# A helical minibinder against a bacterial AAA_3 ATPase

The starting design was a 65-residue minibinder with three helices. It laid helix 2 against a largely helical surface of its target, the bacterial ATPase associated with various cellular activities AAA_3, with helices 1 and 3 touching at the edges.

Target: MLERGEVTPCLSAPDLARLREALGLIRVTDQLIEYVVQVVRRTRTDDNVLVGAGPRATQSLLRASRAWAALAGRDFVSPDDVRAVALPVIEHRLLLRPESELEGMRASEVLDRILHEVPVPR

Starting binder: SVEEENKKRRESLREYAKHQPVEGLLEVMLLVLIAIKEYEGTEEGEKWKELFEELQEMFEEYKNQ

Structure prediction before any mutation:
């Protein structure tokens, strides 16, 4: 019996897999990777944070940064790309100390400080 | 038809994007941008632009807590 039926391609899942492979070609320097790692690590040591972001947040931030750079038409990530997407990537992965939340501290304030305290590669 | 296929594709991507973390949303935005360029100058391209604008609004909501 010969081949039967044609499958109409779904553009959602397979296209995303191919896109993610292509995004892997967008350049990120070792220094910028280290910046991202240090930002995520600092969320775990901040005095206002009970539970900080883990290694998955590092991967997520790099993924988001590559996508952001691609949307701008670039084949490399800059520190500005990292900062542009850091809050929406990391905010939900932070648990602030209850006393800090009662004082009005927000995850965005903690993250913004960390982004500016960790040395940015040139 | 191509028009019906693209309508289903846009609906599928819109629904998928609603359930994604921000990195997934940005990746969907990039896919939609590619479609905009593929259909540039056509009525179909304008429909893809409308979806892109919806996704941009979702992203802005992430930024503006």

All structures and binding outcomes here were computed, and none was checked by experiment. Each trial mutated the binder and was compared with the parent, meaning the best design up to that point.

## Helix 1 and the face of helix 2

Trial 1 made E5L in helix 1, where Glu5 had no stable contact with the target. The E5L form was predicted to grip just as tightly as the parent. Leu5 found no partner either, so the added hydrophobic surface presumably had nothing to bury itself against.

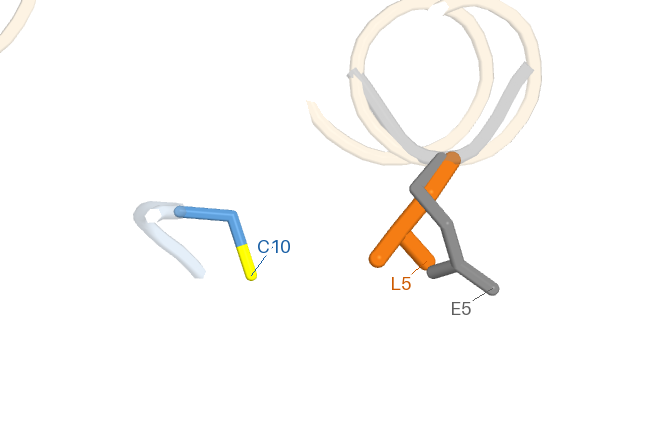
E5L near target Cys10, with the old binder laid onto the new pose; close-ups show old side chains in gray, new ones in orange and target residues in blue. Each close-up shows one of several predicted models, with close polar atoms joined by dashes; a bond that most other predictions lack is treated as absent in the text.

Trial 2, L31E, replaced a helix 2 leucine that rested on target Leu16 and Leu19. In silico, it lowered affinity. Glu31 reached only Leu16, and its carboxylate was probably a poor match for these nonpolar neighbors.

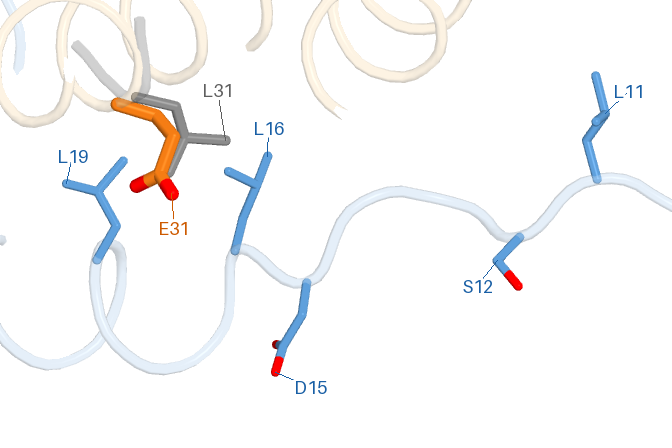
L31E with target Leu11, Asp15, Leu16 and Leu19.

Trial 3 was E27V. Glu27, in helix 2, lay against target Leu23 and formed salt bridges with Arg20 and Arg63. Where E27V was made, predicted affinity fell sharply. Val27 touched target Leu19 and Arg20 but could pair with neither charge. Binder Glu23 picked up a bridge to Arg63 while losing its hydrogen bond to target Ser60, apparently a poor replacement for the original network.

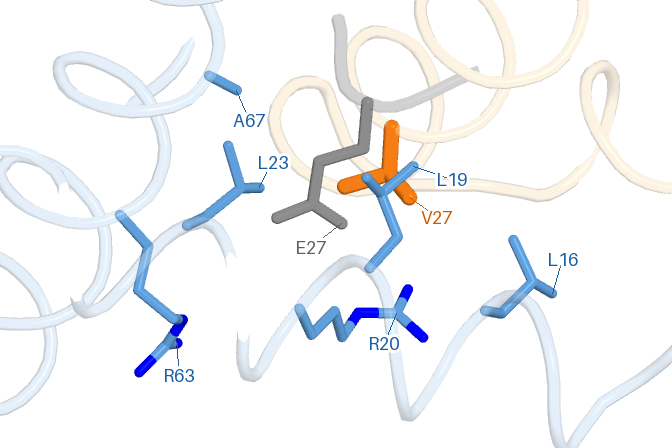
E27V with target Leu19, Arg20, Leu23 and Arg63.

Trial 4, L30D, changed a helix 2 leucine nestled among target Leu19, Leu23, Ala70 and Leu71. The variant was predicted to be strongly affinity-lowering. No reliable pose emerged, probably because burying a charged aspartate in that greasy pocket would mean stripping away its water with nothing in return.

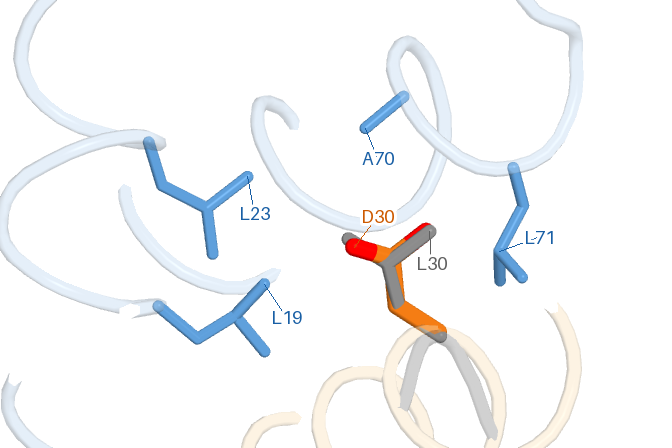
L30D laid onto the parent's pose, with target Leu19, Leu23, Ala70 and Leu71.

## Helix 3 and the first half of helix 2

Trial 5 made F52H in helix 3, where Phe52 only grazed target Leu71. Here's what it did in the model: it lowered affinity greatly. His52 held no lasting contact, the binder shifted, and its Met29 came off Leu71. So light a contact hardly explains the loss; the phenylalanine may also have braced the binder's own helices.

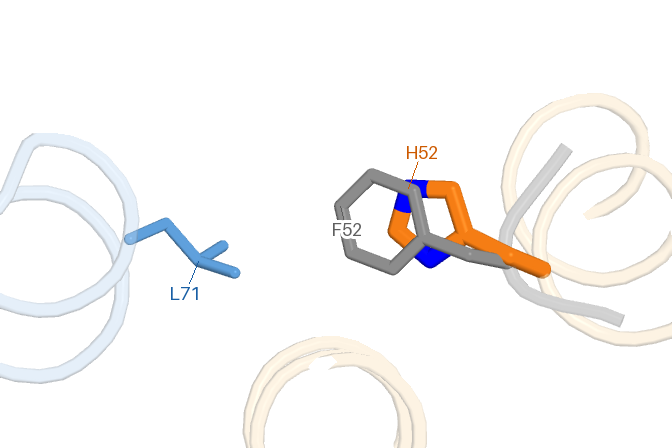
F52H with target Leu71.

Trial 6 combined V22I and E27L. Val22 sat on target Pro88 and Val89, while Glu27 bridged the two arginines. The double mutant was predicted to grip far less tightly. Ile22 kept both partners, but Leu27 touched only target Leu19, and binder Tyr16 lost its hydrogen bond to Arg20. The missing acid was the likelier cause, given E27V, though this trial could not separate the mutations.

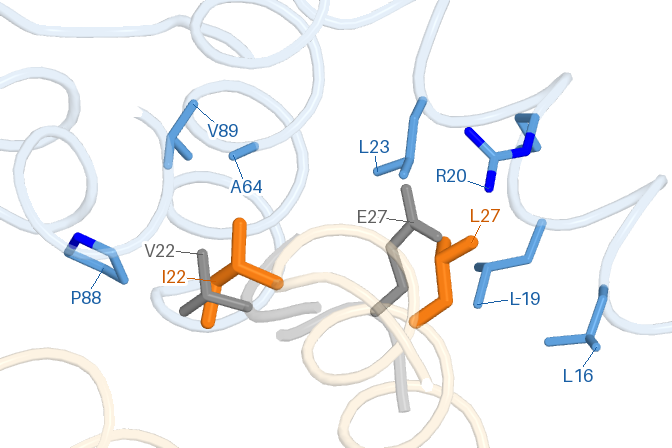
V22I and E27L with target Leu19, Arg20, Pro88 and Val89.

Trial 7, L26E, replaced a helix 2 leucine lying against target Ala64, Trp68 and Leu71. In silico, affinity dropped steeply. The binder could not be placed with confidence, which suggested that this aromatic and aliphatic patch had no way to accommodate a polar group.

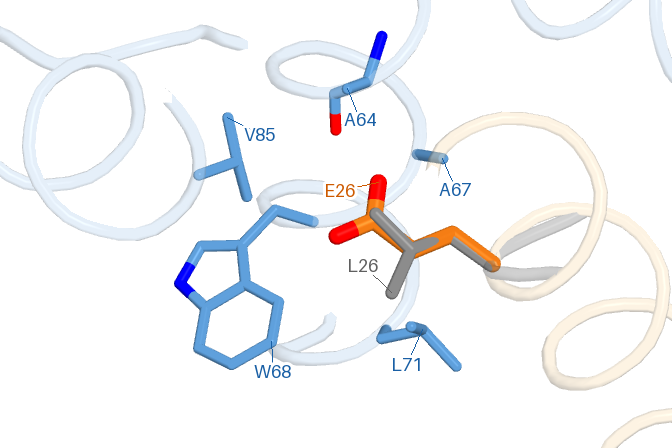
L26E laid onto the parent's pose, with target Ala64, Trp68 and Leu71.

## The rim of the interface

Trial 8 was R9F in helix 1, where Arg9 leaned on target Leu11. With this mutation, predicted affinity was essentially preserved. Phe9 touched target Leu11 and Ala13, while binder Leu31 lost contact with target Leu19, so any gain may have been offset. The starting design remained the parent.

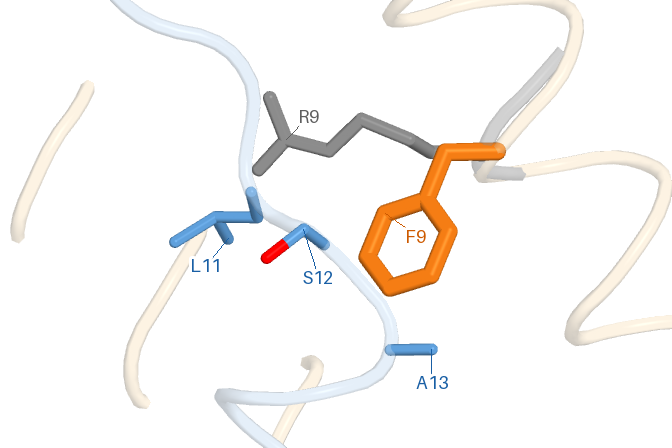
R9F with target Leu11, Ser12 and Ala13, the old binder laid onto the new pose.

Trial 9 paired H19K in helix 1 with Y62R in helix 3. His19 had no regular target contact, and Tyr62 just brushed target Pro88. The variant was predicted to be affinity-enhancing and became the parent. Lys19 still had no partner, and Arg62 still only brushed Pro88. Elsewhere, binder Arg9 gained a salt bridge to target Asp15 and binder Leu26 reached target Ala67, although binder Leu31 left target Leu16. The benefit looked indirect, and neither mutation could be credited alone.

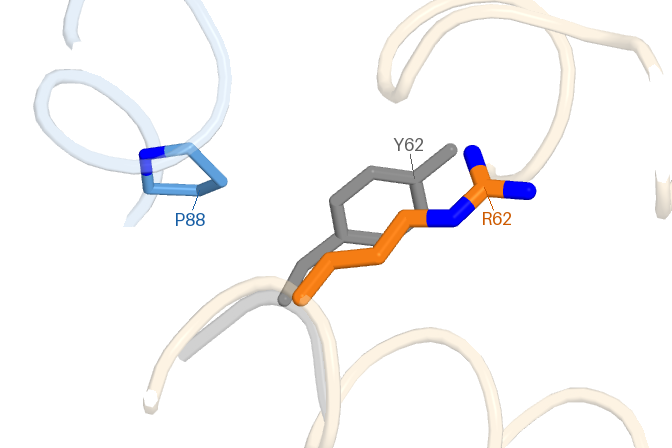
Y62R with target Pro88.

## The leucines of helices 1 and 2

Trial 10 made L26Q, with Leu26 now touching target Ala64, Ala67, Trp68 and Leu71. Here's what it did to predicted affinity: it cut it drastically. Again there was no dependable pose. Glutamine is neutral, so the trouble with L26E was probably more than charge: the site seemed to need a hydrophobic side chain.

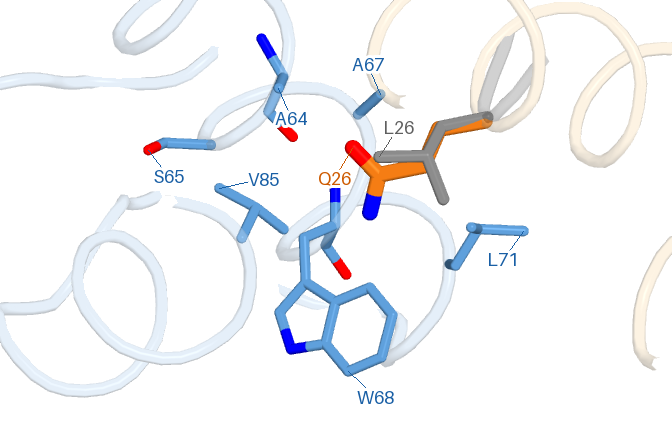
L26Q laid onto the parent's pose, with target Ala64, Ala67, Trp68 and Leu71.

Trial 11, L30G, removed the side chain that filled the pocket of target Leu19, Leu23, Ala70 and Leu71. The L30G form was expected to grip less tightly. Gly30 only skimmed Leu19 and Leu71, and binder Arg9 lost its bridge to target Asp15. Unlike aspartate, glycine still allowed a pose, suggesting that an empty pocket cost less than a buried charge. Glycine may also have loosened the helix.

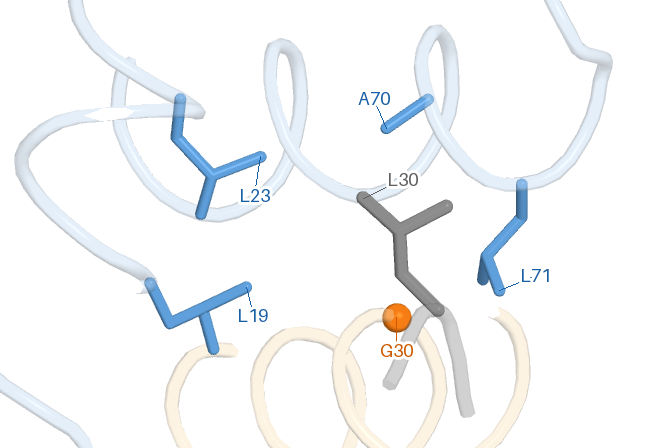
L30G with target Leu19, Leu23, Ala70 and Leu71.

Trial 12 was L13V in helix 1, where Leu13 pressed on target Leu11. In silico, it raised affinity, and this design became the parent. Val13 made only light contact with Leu11 and Asp15, but binder Glu15, Tyr16 and Leu33 gained contacts with target Pro9, Cys10 and Leu71, respectively. The smaller side chain may have let helix 1 settle against the target's loop. The gain came even though binder Glu27 lost its bridge to target Arg20.

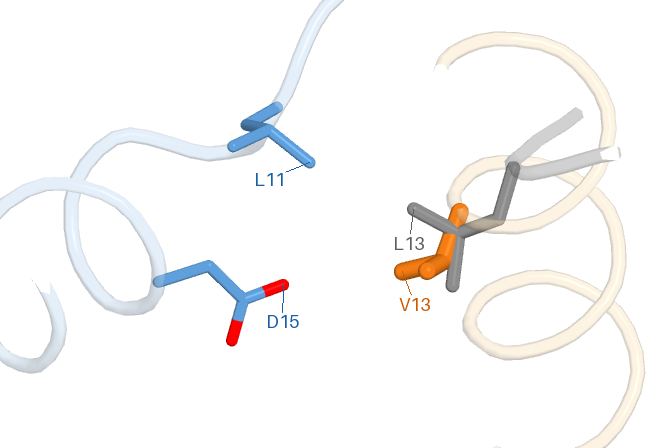
L13V with target Leu11 and Asp15.

## The polar positions of helix 2

Trial 13 made E23S. In this parent, Glu23 hydrogen-bonded to target Ser60, lay against Arg63 and Ala64, and formed a salt bridge with Arg93. Where E23S was made, predicted affinity held about level, and the parent was kept. Ser23 still touched Ser60 and Ala64 without either polar bond. Those bonds perhaps earned little more than the cost of displacing water.

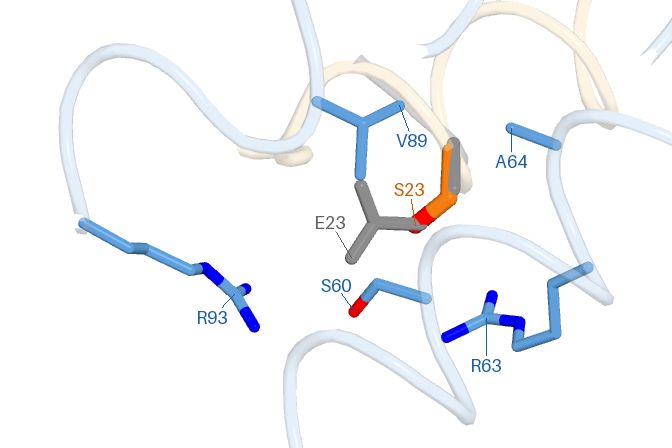
E23S with target Ser60, Arg63, Ala64 and Arg93.

Trial 14 tested E27L alone. Glu27 now rested on target Leu19 and Leu23 and bridged to Arg63. The variant was predicted to be strongly affinity-lowering. Leu27 touched Leu19 and Arg20, the pose moved, and helix 1 lost its contacts with target Pro9 and its bridge to Asp15. As with valine, nonpolar packing apparently could not replace the charge pair that positioned the binder.

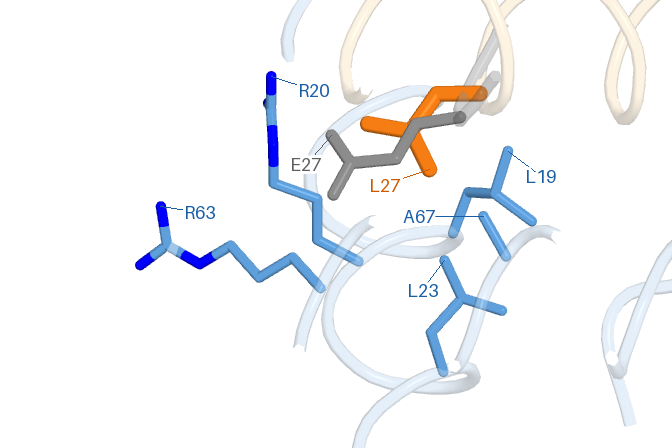
E27L with target Leu19, Arg20, Leu23 and Arg63.

Trial 15, Y39H, changed a helix 2 tyrosine with no persistent target contact. Here's what it did in the calculation: it raised affinity, making this the new parent. His39 also stayed clear of the target, and the contacts offered no explanation.

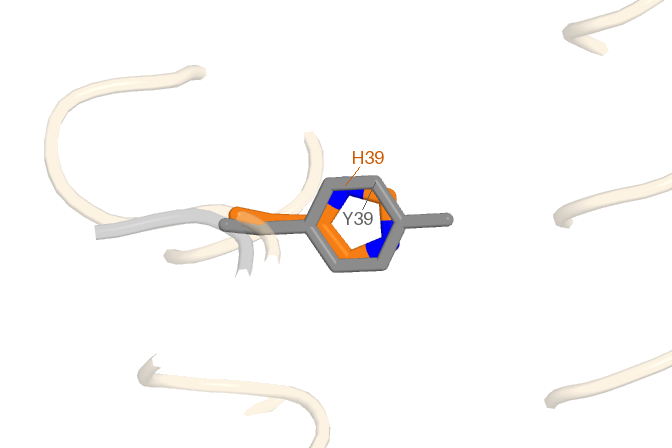
Y39H, with no target residue close enough to be drawn.

## Helix 1 and the target's loop

Trial 16 was V13N, replacing the valine that lightly touched target Leu11 and Asp15. The V13N form was predicted to grip less tightly. Asn13 grazed only Leu11. Binder Glu27 regained its bridge to target Arg20, but binder Arg9 lost target Asp15 and binder Glu15 left target Pro9. Asparagine is close to valine in size but polar and a poor helix former, which may have unsettled helix 1.

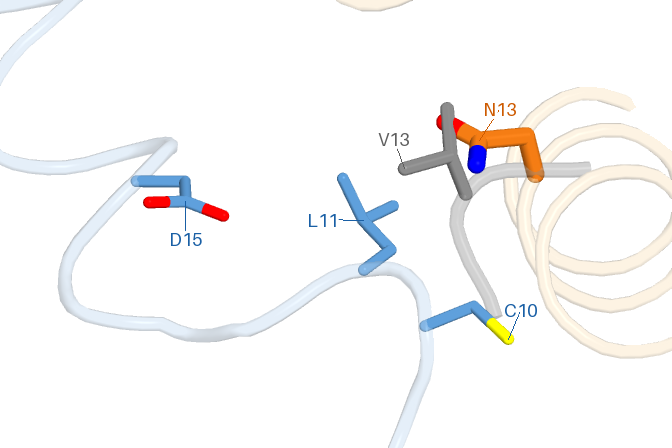
V13N with target Cys10, Leu11 and Asp15.

Trial 17 made K19A, in a parent where Lys19 had come to rest on target Pro9. In silico, affinity was about unchanged, and the parent stayed. Ala19 had no stable contact and binder Leu33 slipped off target Leu71, so neither contact seemed essential.

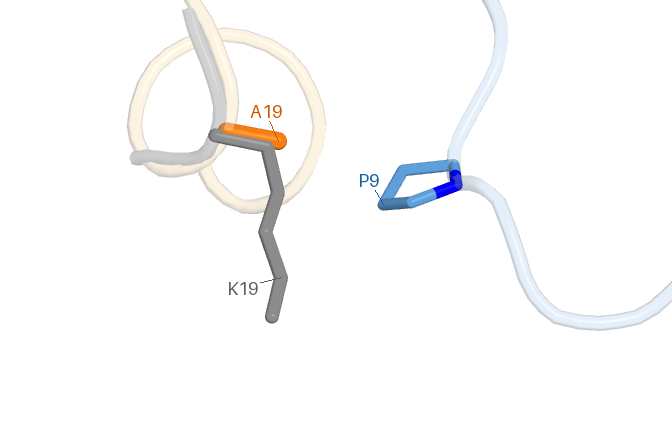
K19A with target Pro9.

## The interface as a whole

The best design was the one from trial 15, carrying L13V, H19K, Y39H and Y62R. It had a confidently modelled interface and was predicted to bind far better than the start.

Final binder: SVEEENKKRRESVREYAKKQPVEGLLEVMLLVLIAIKEHEGTEEGEKWKELFEELQEMFEERKNQ

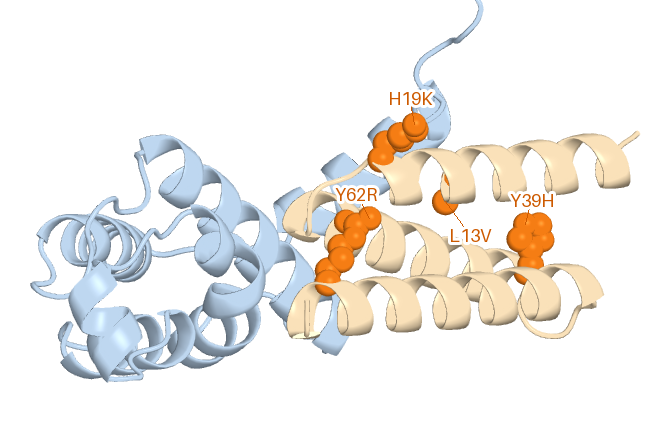
The final complex, with the target in pale blue, the binder in pale orange and side chains that differ from the start as orange spheres.

For this target, the predictions favored a hydrophobic stripe along helix 2. Binder Leu26 covered target Ala64, Trp68, Leu71 and Val85, while binder Leu30 sat among target Leu19, Leu23 and Ala70. Binder Leu31 extended the stripe, and Phe52 in helix 3 was better left in place. Beside the stripe, the models favored a glutamate at binder position 27, paired with target Arg63. Its bridge to Arg20 appeared dispensable.

At the rim, the predictions preferred a small nonpolar residue at binder position 13, with valine ahead of both leucine and asparagine. Binder positions 5, 9, 19 and 23 tolerated the substitutions tried, and some gains came from positions that hardly met the target.

The changes to avoid, by these predictions, were polar or charged side chains at binder positions 26, 30 and 31, an empty pocket at 30, histidine at 52, and a hydrophobic residue in place of the acid at 27.